User: The target is a YrzI family small protein: MNAHTFFMTVRELRICQKNYFRNRDQESLKQSKHFEEMIDMEIKRVENEFRKRGLDLYSYKYKK

The starting antibody Fv, numbered sequentially along each chain: VH: QVQLQQSGPELVRPGVSVKISCKGSGYIFTGFNMHWVKQSHAESLEWIGVIKPSNGKANYNQKFKDKATMTVDISSSTAYLELARLTSEDSAIYYCARSLGNKPSMSYWGQGTLVTVSS VL: DIVMTQTPKFLLVSAGDKVTITCKASQSIDTELTWYQQKPGQSPKLLIYYTMFRLAGVPDRFTGSGYGTDFTFTISTVQAEDLAVYFCQQGKNLPLTFGGGTKVEIK

Predicted structure:
């Protein structure tokens, strides 16, 4: 997924989590778990892409 | 379990008013907006309006402003739609629908109430 | 009011076919588009909101995309239980408005 879609997915997860705390509704809980799975899959995909290229996650640090 | 239970079908003469009820259960009634939607035909959905149960504030589709009145009773977790001075054009299935969170999307729908206006 | 033009109005397909439905908004609605499914004799059911997000429990054969005015809903491999009328709905401006619906029938 692209960066914008990832941001929107995380934003929607936070909205569902906050709504669950306010209302305790099962819809928000189920939806939050769905977004958690999407985010976990994207993290795994990105980590695999770094491994394929011989890069670690911290190779993007600023260098002096 | 979120459930929206609507009142039964109405068969009425032109000029009469009807009041449809929608009882919400399985969730905090005041935490979500309630919409009303008219279905005249299988391929015709029209948004009537939305009401915020916590304060009774409503926003109406201008098309229905003189036809429809939305109210709520928090103590019974029930929303109401009143349709005034019915004509044959008001014959339809009317749905209540609960918002998806605070989004302008409707994730739970009542079973619908058939209103038939016979002339 | 924002007019939602939904095409096609009718599809007759075989199980396993790909179904594509489009909605065009008369002005930009950014990503504020929702897709509903209404099976015969049932109330509408929300499938996708914000153009692309499936509600939990909705099968992944249902997908949505688009931005601005042009939106697409896809069933990758249609199944017999997908026989329904499908509606788009914009949520950008009041009044909320629906597309005219697409009836999908399975041979």
């Amino acid at each position: 997924m692209n960066a914008h879609t990832f941001f929107m997915t995380v934003r929607e997860l936070r909205i569902c989590q906050k709504n669950y705390f306010r209302n305790r509704d099962q819809e928000s809980l189920k939806q939050s778990k769905h977004f958690e799975e999407m985010i976990d899959m994207e993290i795994k995909r990105v980590e695999n892409e770094f491994r394929k290229r011989g890069l670690d996650l911290y190779s993007y640090k600023y260098k002096k | 379990q979120v459930q929206l239970q609507q009142s039964g079908p109405e068969l009425v003469r032109p000029g009469v008013s009807v009041k449809i009820s929608c009882k919400g259960s399985g969730y905090i009634f005041t935490g979500f907006n309630m919409h009303w939607v008219k279905q005249s035909h299988a391929e015709s959905l029209e948004w009537i309006g939305v009401i915020k149960p916590s304060n009774g504030k409503a926003n109406y589709n201008q098309k229905f402003k003189d036809k429809a009145t939305m109210t709520v009773d928090i103590s019974s977790s029930t929303a109401y739609l009143e349709l005034a001075r019915l004509t044959s054009e008001d014959s339809a299935i009317y749905y209540c629908a609960r918002s998806l969170g605070n989004k302008p999307s409707m994730s739970y729908w009542g079973q619908g109430t058939l209103v038939t206006v016979s002339s | 009011d924002i007019v939602m033009t939904q095409t096609p109005k009718f599809l007759l397909v075989s199980a396993g076919d790909k179904v594509t439905i489009t909605c065009k908004a008369s002005q930009s609605i950014d990503t504020e588009l929702t897709w509903y499914q209404q099976k015969p004799g049932q109330s509408p059911k929300l499938l996708i909101y914000y153009t692309m997000f499936r509600l939990a429990g909705v099968p992944d054969r249902f997908t949505g995309s688009g931005y601005g005015t042009d939106f697409t809903f896809t069933i990758s491999t249609v199944q017999a239980e997908d026989l329904a009328v499908y509606f788009c709905q914009q949520g950008k401006n009041l009044p909320l408005t629906f597309g005219g619906g697409t009836k999908v029938e399975i041979k």

Advisor: Every structure and effect on binding here is a computed prediction, not a measurement.

User: What do heavy F32Y and K103Y do in the first round?

Advisor: They are predicted to impair binding, so the starting design remains the parent, the best so far. In it, heavy Phe32 rests against target Asn23 and Asp25, and heavy Lys103 forms a salt bridge with target Glu12. The variant cannot be placed reliably, so its contacts are unknown.

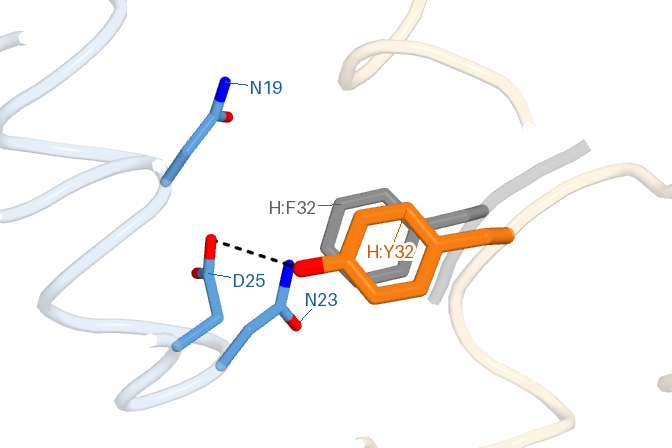
Heavy F32Y near target Asn19, Asn23 and Asp25, with the old side chain gray, the new one orange and target residues blue. In every panel, a dashed line is a polar contact in that particular model; the discussion ignores those that don't recur across predictions.

User: What about heavy S107N and Y108F with light Y50K?

Advisor: Binding is less likely, by the model. In the parent, heavy Ser107 hydrogen-bonds to target Glu27, heavy Tyr108 lies against that glutamate, and light Tyr50 meets target Met8. With no dependable structure for the variant, the cause stays open.

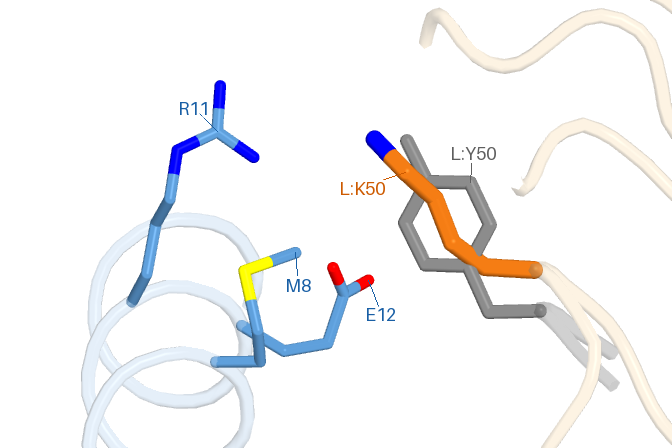
Light Y50K near target Met8, Arg11 and Glu12.

User: And heavy I28T with K103Y?

Advisor: Predicted binding is about the same, and the parent stays. Heavy Tyr103 trades the salt bridge for a hydrogen bond and packing with target Glu12, which light Tyr49 now also engages. Heavy Thr28 only grazes target Asn23, where isoleucine packed, so gains and losses may cancel.

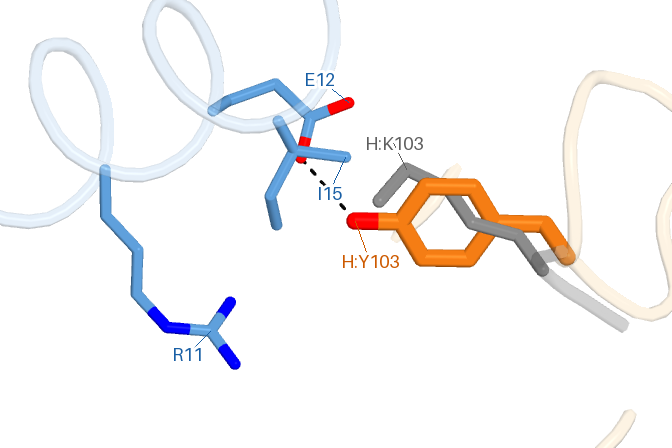
Heavy K103Y near target Arg11, Glu12 and Ile15.

User: How do heavy S107M and Y108V fare?

Advisor: The pair is predicted to impair binding and is dropped. Both original residues contact target Glu27. Methionine lacks serine's hydrogen-bonding hydroxyl, a possible cause, though the new arrangement is uncertain.

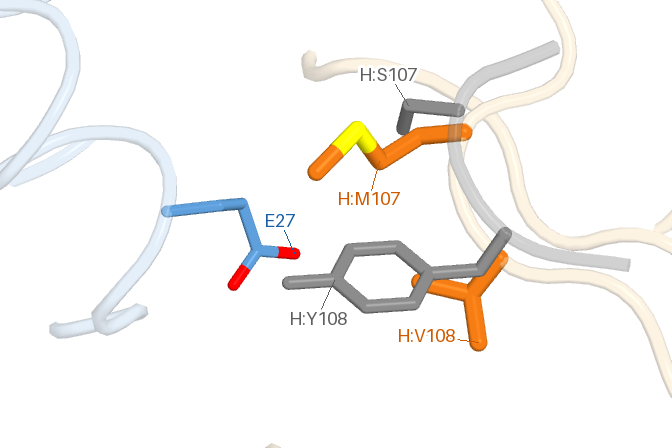
Heavy S107M and Y108V near target Glu27.

User: What happens with heavy R98K and L100F plus light T31L?

Advisor: They are predicted to improve binding, and all three enter the parent. Heavy Lys98 keeps arginine's salt bridge to target Glu27. Heavy Phe100 covers target Gln31 as well as the Glu27 that leucine reached, so its broader ring may fit better. Light Leu31 just brushes target Met8, while light Tyr49 moves its hydrogen bond from target Gln31 to Glu12. No single substitution can take the credit.

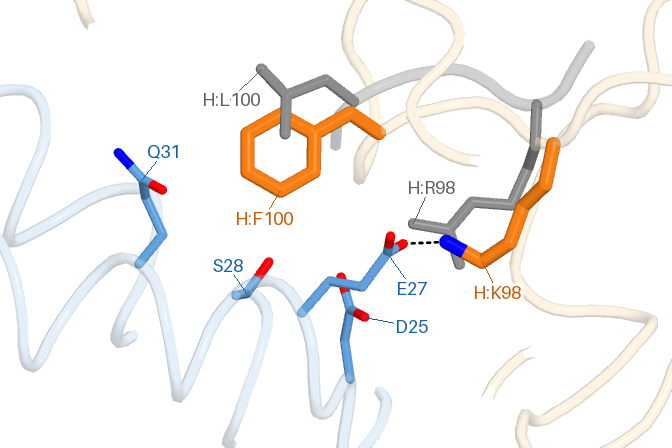
Heavy L100F and R98K near target Asp25, Glu27, Ser28 and Gln31.

User: What about heavy K103M with light F53H?

Advisor: This variant is far less likely to bind, by the model, and has no reliable placement. Methionine cannot keep heavy Lys103's salt bridge to target Glu12. Light Phe53 sits against target Met8, Thr9, Glu12 and Phe35, a partly hydrophobic patch that may suit the more polar histidine poorly.

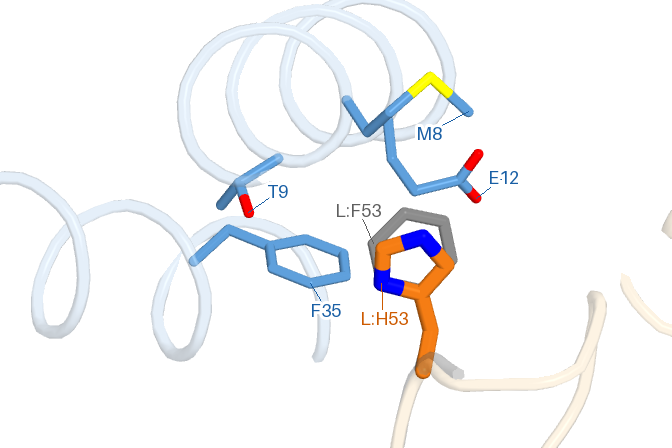
Light F53H laid onto the parent's pose, near target Met8, Thr9, Glu12 and Phe35.

User: And heavy S107T with light Y50F and F53R?

Advisor: These are predicted to impair binding severely, leaving the parent in place. Threonine adds a methyl beside heavy Ser107's bond to target Glu27, light Tyr50 loses its hydroxyl near target Met8, and arginine brings charge to light Phe53's patch. That charge could be costly, but the new contacts are unresolved.

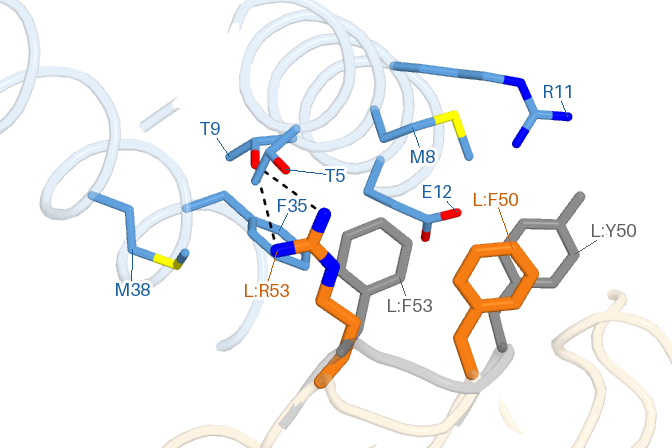
Light F53R and Y50F near target Met8, Thr9, Glu12 and Phe35.

User: What do heavy G31T and K103Y give?

Advisor: The model makes binding more likely, and both are carried forward. Heavy Thr31 packs against target Asn23, which glycine hardly reached. Heavy Tyr103 again replaces the salt bridge with a hydrogen bond and packing at target Glu12. Earlier rounds containing K103Y show no gain, so its effect may depend on its companions.

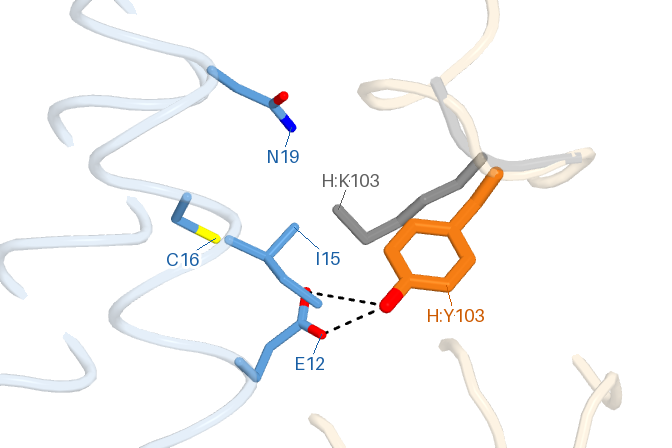
Heavy K103Y near target Glu12, Ile15, Cys16 and Asn19.

User: How about heavy F100E with light Y50A and R54Q?

Advisor: They are predicted to impair binding greatly and are discarded. No trustworthy structure emerges, but glutamate in place of heavy Phe100 might repel target Glu27. Alanine also removes light Tyr50's ring from target Met8. Light Arg54 bonds to target Gln31 through the backbone, so its side chain may matter less.

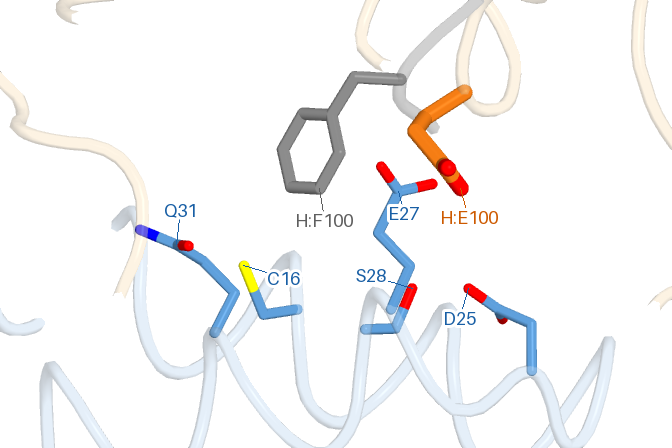
Heavy F100E laid onto the parent's pose, near target Asp25, Glu27 and Gln31.

User: What comes of heavy Y103R and S107A with light L55Y?

Advisor: Binding becomes much less likely, by the model. Heavy Arg103 restores a salt bridge to target Glu12, but heavy Ala107 loses the hydrogen bond to target Glu27. Light Tyr55, like leucine, makes only glancing contact. Light Tyr50 and Ala56 also lose their packing against target Met8 and His34, respectively, and the losses plausibly outweigh the salt bridge.

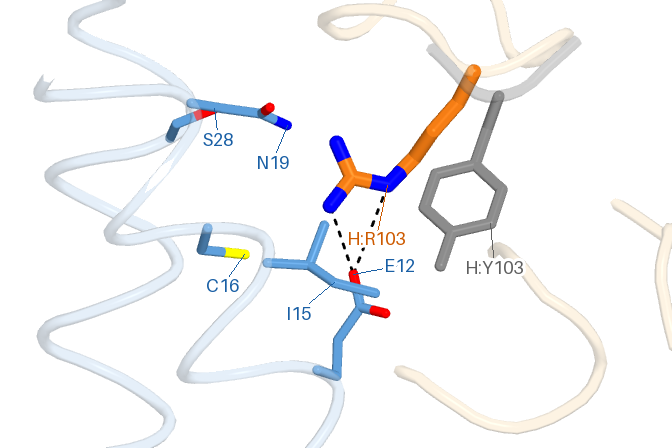
Heavy Y103R near target Glu12, Ile15, Cys16 and Asn19.

User: And heavy Y103S with light A56V?

Advisor: This pair is predicted to impair binding, so the parent holds. Heavy Ser103 makes no lasting contact, probably being too short to reach target Glu12. Light Val56 keeps alanine's contacts with target Lys30 and His34 and the backbone bond to Gln31, but stops packing against Gln31.

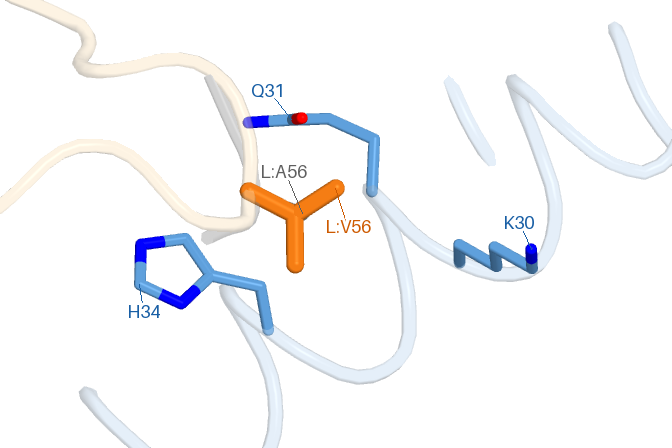
Light A56V near target Lys30, Gln31 and His34.

User: What about heavy N102L and S107N?

Advisor: By the model, the variant is far less likely to bind, and its position on the target is unclear. Heavy Asn102 only skims target Asn19, whereas heavy Ser107 hydrogen-bonds to target Glu27. Every variant replacing that serine fares worse, suggesting its small hydroxyl side chain matters, though it never changes alone.

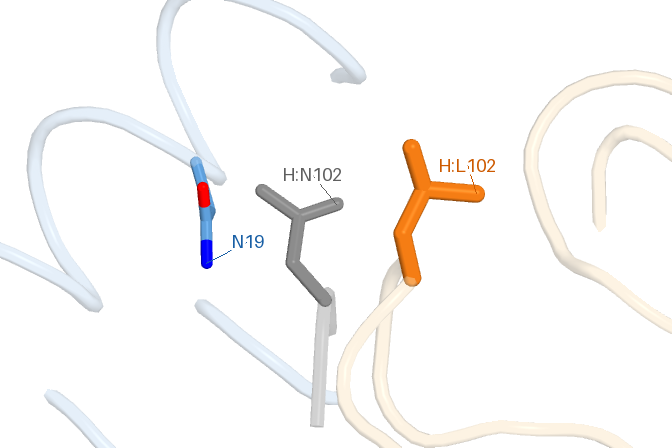
Heavy N102L laid onto the parent's pose, near target Asn19.

User: How do heavy F100R and Y103F with light Y49P fare?

Advisor: They are predicted to impair binding sharply and are left behind. The new contacts cannot be assigned, but both tyrosines that hydrogen-bond to target Glu12 are gone, as is heavy Phe100's ring against target Glu27 and Gln31. Proline might also distort the light framework.

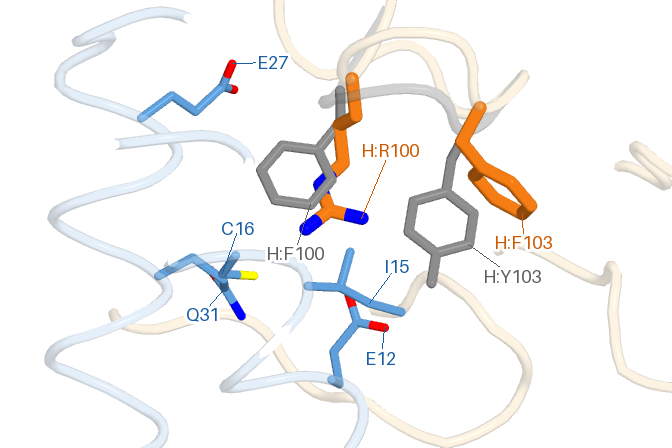
Heavy F100R and Y103F laid onto the parent's pose, near target Glu12, Glu27 and Gln31.

User: And heavy Y108V with light R54S?

Advisor: Modelled binding hardly changes, and neither is kept. Heavy Val108 retains little of tyrosine's contact with target Glu27, while light Ser54 preserves the backbone bond to target Gln31. Neither large side chain seems essential, which casts suspicion on S107M in its earlier pairing with Y108V.

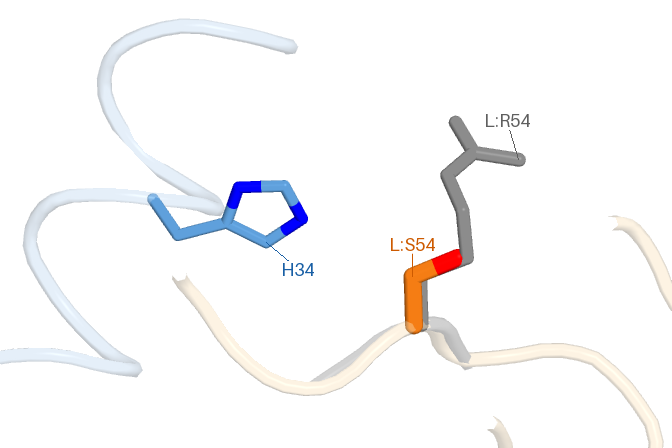
Light R54S near target His34.

User: What do heavy F32M with light L31Y and Y50S do?

Advisor: They make binding less likely, by the model, so the parent stands. Heavy Met32 still packs against target Asp25, and light Tyr31 grazes target His4 instead of Met8. Light Ser50 loses contact with target Met8, and heavy Tyr103 stops packing against target Glu12. Together those losses may explain the decline.

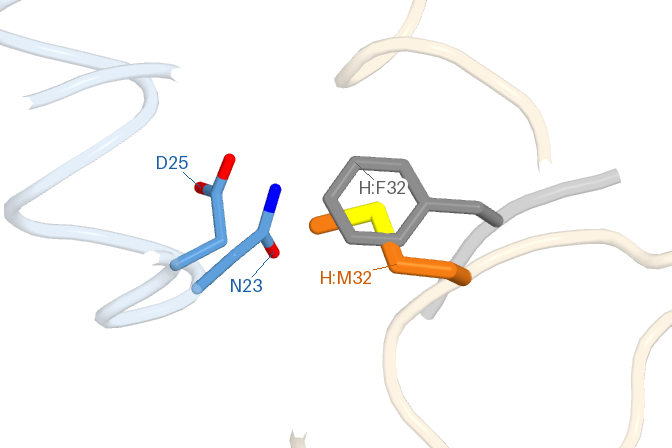
Heavy F32M near target Asn23 and Asp25.

User: What about heavy F32Y and G101M?

Advisor: They are predicted to improve binding and join the parent. Heavy Tyr32 keeps the packing against target Asp25 and adds hydrogen bonds to Asn19 and Asp25. Where glycine scarcely met target Asn19, heavy Met101 lies across Ile15, Cys16 and Asn19, plausibly covering unused hydrophobic surface. Light Tyr50 leaves target Met8, so that contact appears dispensable here. F32Y also belongs to the losing first round, so neither substitution earns sole credit.

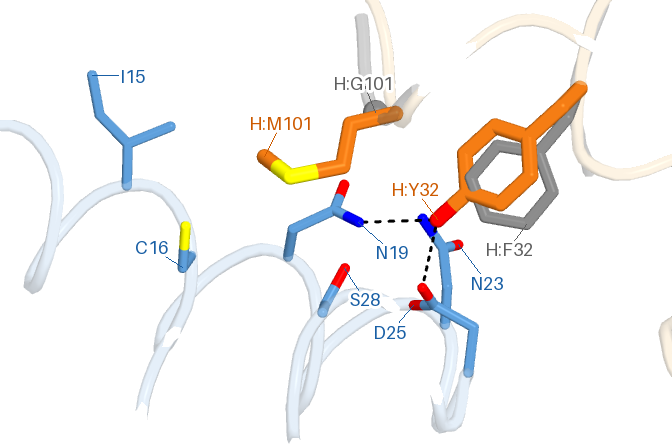
Heavy F32Y and G101M near target Ile15, Cys16, Asn19 and Asp25.

User: And heavy N55D with P104N?

Advisor: Predicted binding is essentially unchanged, and the parent is retained. Neither position has a steady target contact before or after, which probably explains the tolerance.

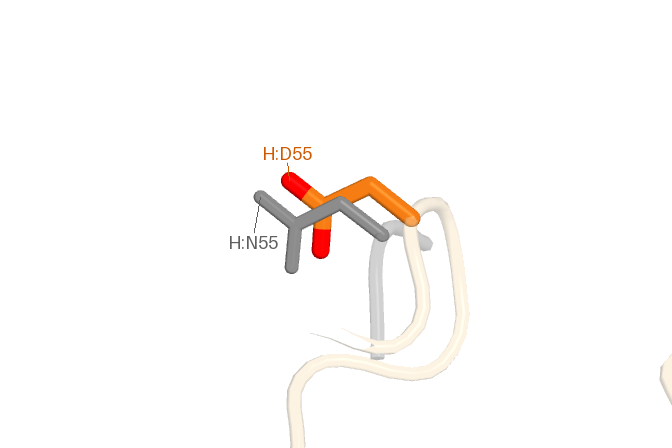
Heavy N55D, with no target residue close enough to draw.

User: Which design is best overall?

Advisor: It carries heavy G31T, F32Y, R98K, L100F, G101M and K103Y with light T31L. By the model, it is far more likely to bind than the start, and its interface is confidently predicted.

Its sequence: VH: QVQLQQSGPELVRPGVSVKISCKGSGYIFTTYNMHWVKQSHAESLEWIGVIKPSNGKANYNQKFKDKATMTVDISSSTAYLELARLTSEDSAIYYCAKSFMNYPSMSYWGQGTLVTVSS VL: DIVMTQTPKFLLVSAGDKVTITCKASQSIDLELTWYQQKPGQSPKLLIYYTMFRLAGVPDRFTGSGYGTDFTFTISTVQAEDLAVYFCQQGKNLPLTFGGGTKVEIK

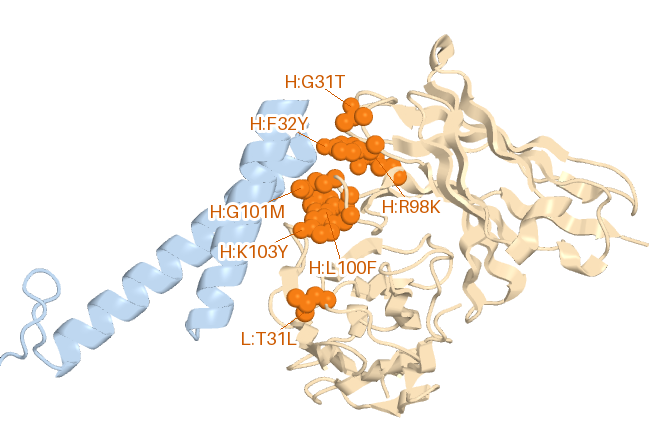
The final complex, with the target pale blue, the binder pale orange and side chains that differ from the start as orange spheres.

User: What does this target want from a binder?

Advisor: The predictions favor partners for two glutamates on the target's helices. Glu27 takes a positive charge at heavy 98, an aromatic ring at heavy 100 and serine's hydroxyl at heavy 107. Glu12 takes tyrosines at heavy 103 and light 49, which both pack and hydrogen-bond.

Around these, they favor hydrophobic side chains, with heavy Met101 over target Ile15 and Cys16, and light Phe53 against target Met8 and Phe35. Heavy Thr31 and Tyr32 meet the polar patch of target Asn19, Asn23 and Asp25, while the small light Ala56 fits against target Lys30, Gln31 and His34.

They disfavor replacing heavy Ser107, putting a charge at heavy 100, making light 53 polar or shrinking heavy 103 to serine. Since substitutions always come in groups, each of these preferences is an inference.